Student: The target is a nucleoside 2-deoxyribosyltransferase from a Chloroflexota bacterium: MPKIYVAGPLFTEGQRWLLERVDAVCQKAGFETYLPHRDAGLFDRDSDSSFFFQQDLRQLQEAAAVVAVLNGDDVDSGTAWEMGYFYAVKGGPIVGYVHDTRKPHPRAQLNPMVVGSLHALVHDLEALAEVLAGLKKA

The starting minibinder is: GLTLKEEDKVYAIWDYLEYNGLIEKGYKSHKPIEFDEEELEYTMDYNDITEEEAYEFTDEILAMR

Where do they meet?

Tutor: The binder's first helix lies across the target's G14, W17, L18 and R21, and reaches target Y97, H99, D124 and L125. Its second helix meets the target loop from D100 to P104. Every structure and change in binding here is a computer prediction, with nothing measured.

Student: How does the binder fare with D15A/E34P/E41Y?

Tutor: It ranks far lower than the start, with no reliable pose. Binder D15 hydrogen-bonds to target T101 and forms a salt bridge with target R102, and alanine can do neither. Binder E34 and E41 have no lasting target contacts, but the blame could lie with any of these mutations.

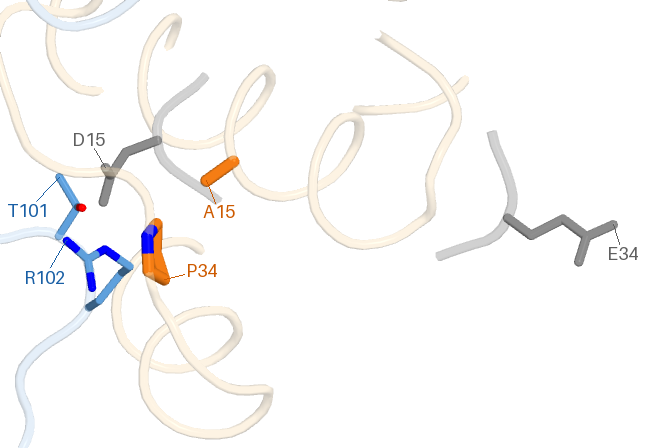
D15A and E34P, laid onto the earlier pose near target T101 and R102, with old side chains gray, new ones orange and target residues blue. The close-ups each come from a single predicted structure, whose polar contacts are dashed; only those that persist from model to model count as bonds in the text.

Student: What about W14T/K25N/Y27K?

Tutor: This mutant also ranks far lower, and its placement is uncertain. Binder W14 rests against target E13, G14 and W17, a surface threonine is probably too small to cover. The loop mutations replace residues with little or no target contact, though they could contribute too.

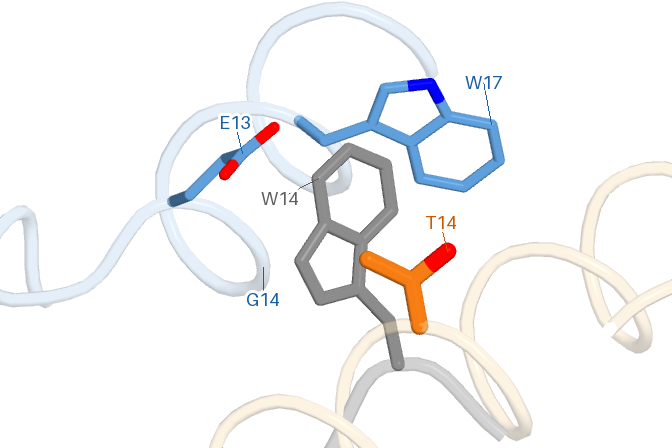
W14T beside target E13, G14 and W17.

Student: And D8I alone?

Tutor: Far lower, without a dependable pose. Binder D8 hydrogen-bonds to target Y97 and the backbone of target L125. Isoleucine's side chain cannot accept those bonds, so it may leave these polar groups unsatisfied.

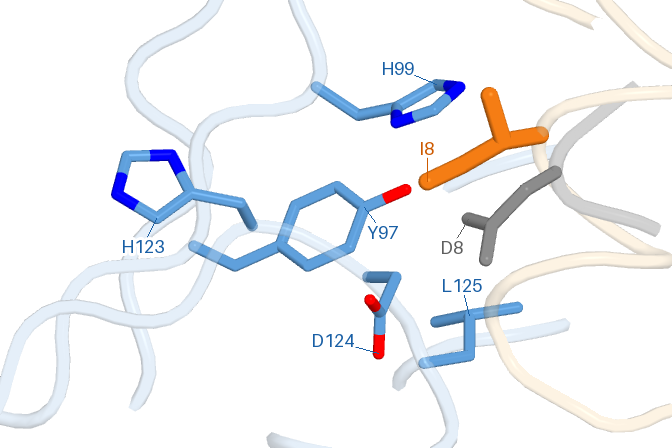
D8I, laid onto the earlier pose, with target Y97, H99, H123, D124 and L125.

Student: What does G26K do?

Tutor: The ranking holds about level, so the start remains the current lead. Binder G26, in a loop, only grazes target E13, and lysine forms no lasting contact despite its opposite charge.

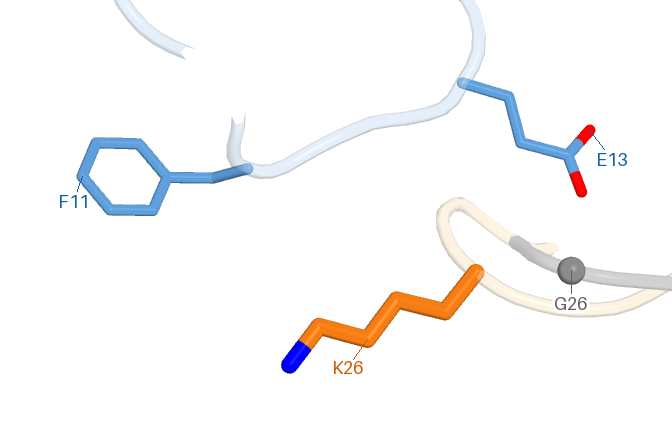
G26K near target F11 and E13.

Student: Suppose the mutation is D8E.

Tutor: That ranks higher and becomes the current lead. Glutamate keeps the hydrogen bonds to target Y97 and the L125 backbone, and still nestles against target H99 and D124. A backbone hydrogen bond with H99 goes, but so does the close approach of like charges at D124. The longer side chain may ease that repulsion, although contacts along target R102 to P104 also shift.

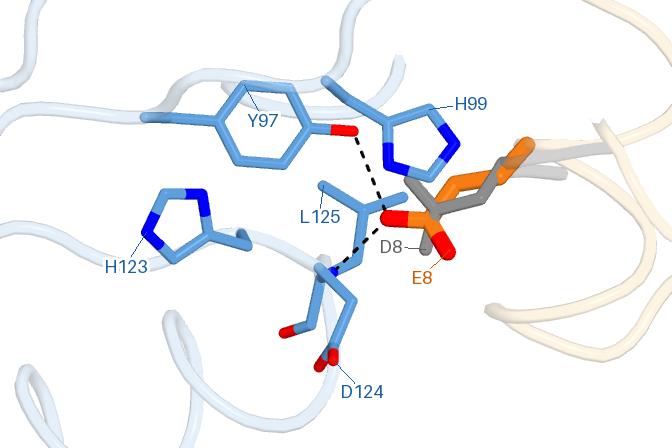
D8E among target Y97, H99, H123, D124 and L125.

Student: Building on that, what about E18V?

Tutor: It ranks lower. Binder E18, in the first helix, hydrogen-bonds to target T12 and the backbone of target E13 and G14, while valine makes no lasting contact. Acidic side chains suit the exposed backbone NH groups at the start of a helix, which apparently outweighs sitting near E13's negative charge.

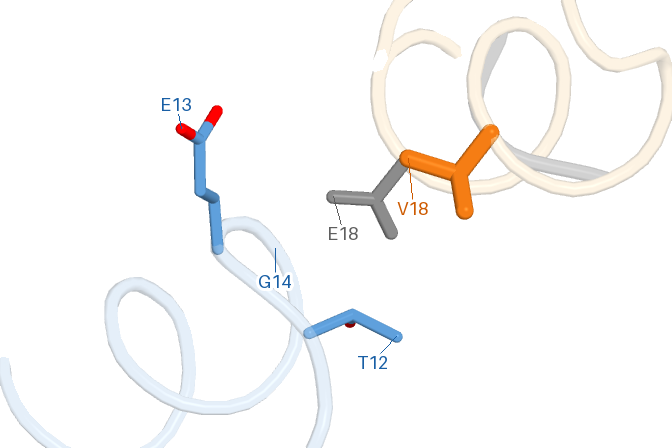
E18V next to target T12, E13 and G14.

Student: How does Y46W compare?

Tutor: It falls far below the current lead, and no trustworthy pose emerges. Binder Y46, on the second helix, lies against target T101, R102 and K103. Tryptophan is also aromatic, but its larger ring system may fit this loop poorly.

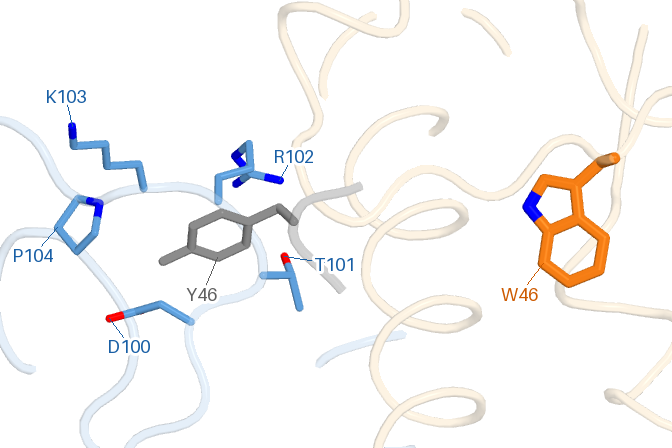
Y46W, laid onto the earlier pose, along target D100 to P104.

Student: And W14V?

Tutor: The mutant ranks far lower. Where tryptophan covers target E13, G14 and W17, valine only brushes G14, and binder Y42 also loses its hold on target R102 and K103. Glycine leaves room for a broad ring to lie against the target helix, so size and shape seem to matter here beyond hydrophobicity.

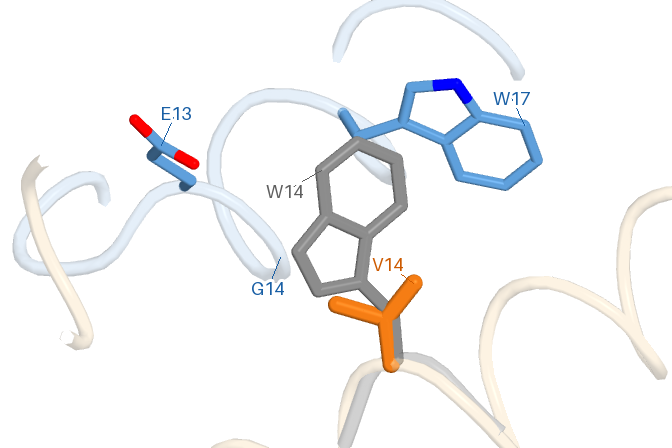
W14V facing target E13, G14 and W17.

Student: What happens with D15S?

Tutor: It ranks higher, so the current lead now carries D8E/D15S. Serine keeps the hydrogen bond to target T101 and gives up the salt bridge with target R102, which is evidently dispensable. A small, neutral side chain may be easier to accommodate, but the contacts don't establish why.

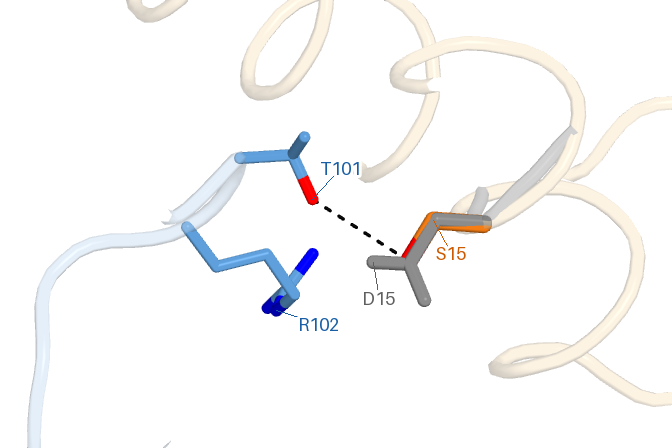
D15S beside target T101 and R102.

Student: What about E60L?

Tutor: The ranking hardly moves, and the current lead stays. Neither glutamate nor leucine at this spot on the binder's third helix keeps contact with the target.

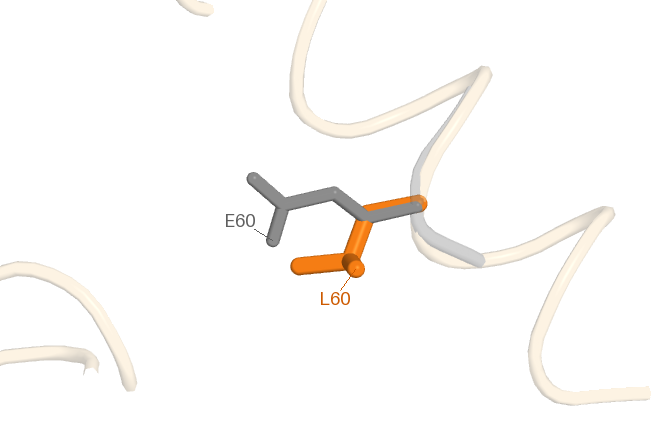
E60L, with no target residue close enough to draw.

Student: How about E7P/A12V/Y42L?

Tutor: Together they rank far lower. Proline removes binder E7's salt bridge with target R21 and may distort the first helix. Valine still touches target T101, as alanine does. Leucine loses binder Y42's contact with target R102 and its hydrogen bond to the target's K103 backbone. Binder L4 and E8 also slip off target L125, and binder Y11 off target W17. No single mutation can be assigned the drop.

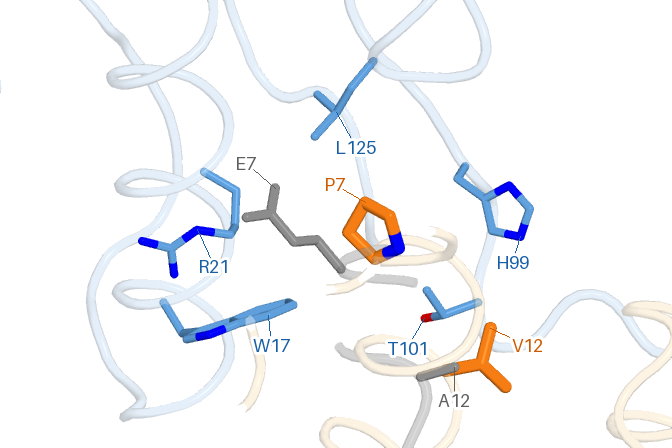
E7P and A12V with target W17, R21, H99, T101 and L125.

Student: And E7N/E39D/Y46W?

Tutor: Far lower as well. Asparagine still touches target W17 and R21 but cannot form a salt bridge, and shortening binder E39 breaks its salt bridge with target R102. Binder W46 reaches target P104 and hydrogen-bonds to the target's D100 backbone, yet binder Y42 loses its contacts. Y46W is costly even alone, so the price of the lost charge pairs is unclear.

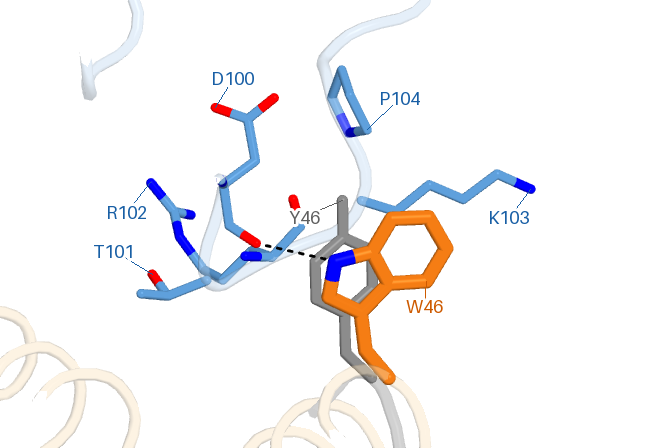
Y46W against target D100 to P104.

Student: What does E34D do?

Tutor: It ranks far lower. Neither residue at this binder loop position has lasting contact with the target, so the contacts offer no explanation. An effect on the loop's shape is only a guess.

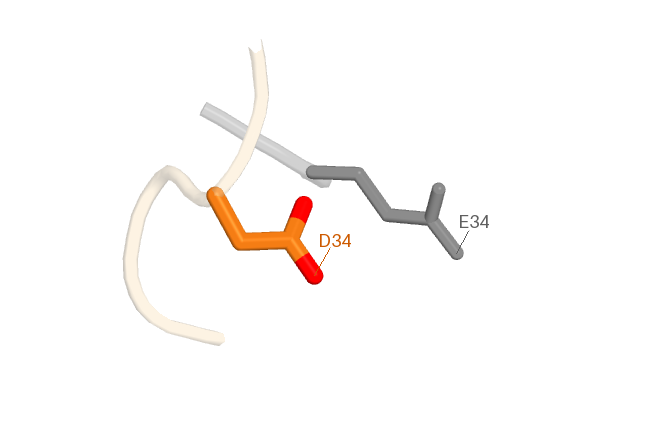
E34D, with the old binder laid onto the new pose and no target residue close enough to draw.

Student: What about L22Y/P32E/E60L?

Tutor: This mutant ranks higher, and all three mutations join the current lead. None makes steady contact with the target, and binder S15 even loses its hydrogen bond to target T101, so the contacts don't account for the gain. E60L alone changes little, which hints at the two loop mutations or the combination, perhaps acting through the binder's fold.

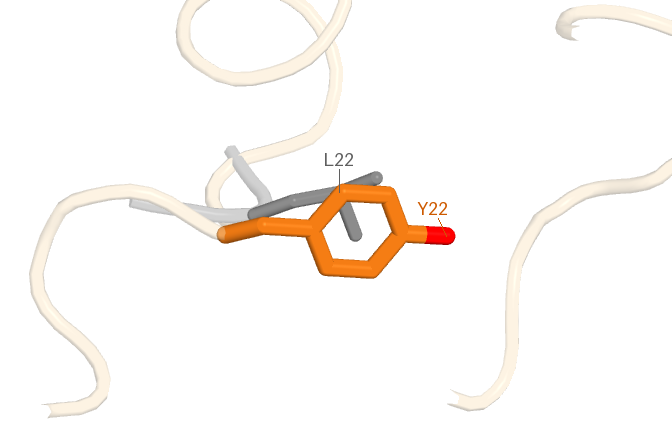
L22Y, with no target residue close enough to draw.

Student: And N20Y?

Tutor: It ranks about the same and is not carried forward. Tyrosine at this first-helix position lies against target R102 and hydrogen-bonds to it, where asparagine has no lasting contact. An added contact need not improve predicted binding.

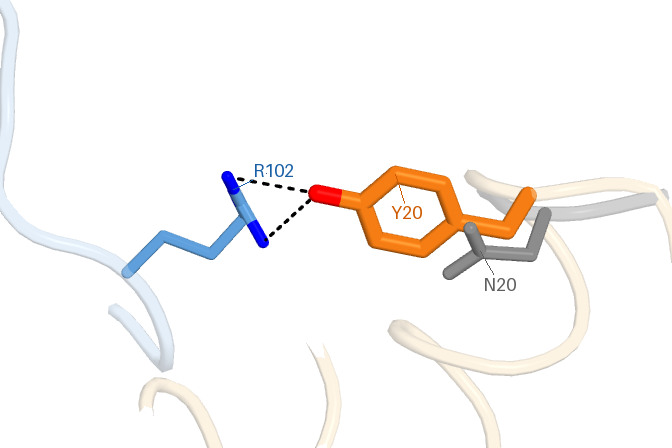
N20Y beside target R102.

Student: How does E7Q/E8M/A12G do?

Tutor: It ranks far below the current lead. Glutamine stays against target W17 and R21 without the salt bridge. Methionine occupies binder E8's place but loses the hydrogen bonds to target Y97 and L125, in keeping with the D8I result. Glycine barely reaches target T101 and may loosen the helix. Their separate effects are unknown.

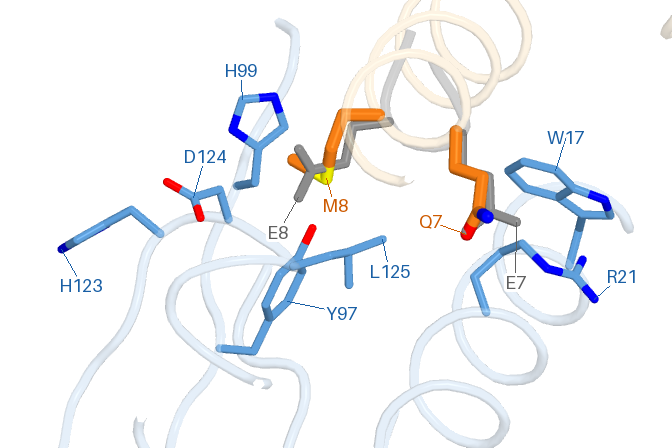
E8M and E7Q with target W17, R21, Y97, H99, H123, D124 and L125.

Student: Which design comes out best overall?

Tutor: The one with D8E/D15S/L22Y/P32E/E60L, which ranks far higher than the start and has a confidently predicted interface: GLTLKEEEKVYAIWSYLEYNGYIEKGYKSHKEIEFDEEELEYTMDYNDITEEEAYEFTDLILAMR

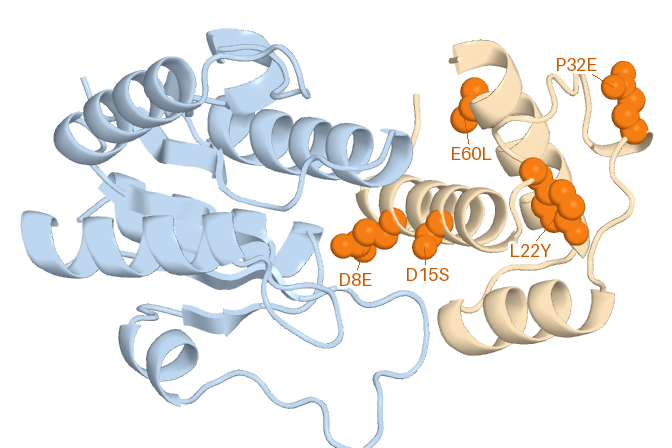
The final complex, with the target pale blue, the binder pale orange and side chains that differ from the start as orange spheres.

Student: So what does this target want from a binder?

Tutor: The predictions favor a first helix with polar anchors around an aromatic middle. At binder position 8, glutamate does best, bonding to target Y97 and the L125 backbone. Binder E18 supplies hydrogen bonds at target T12 to G14. Between them, binder W14 covers target G14 and W17, alongside binder Y11, which is never varied. At binder position 15, serine is preferred to aspartate, and at 46, tyrosine suits the target's T101 to K103 loop.

The best design also retains binder E7 paired with target R21, and binder E39 and Y42 at target R102, though these change only in combinations. The predictions argue against hydrophobic replacements at binder positions 8 and 18, a small side chain at 14, tryptophan at 46, and aspartate at 34, even though that position lies outside the interface.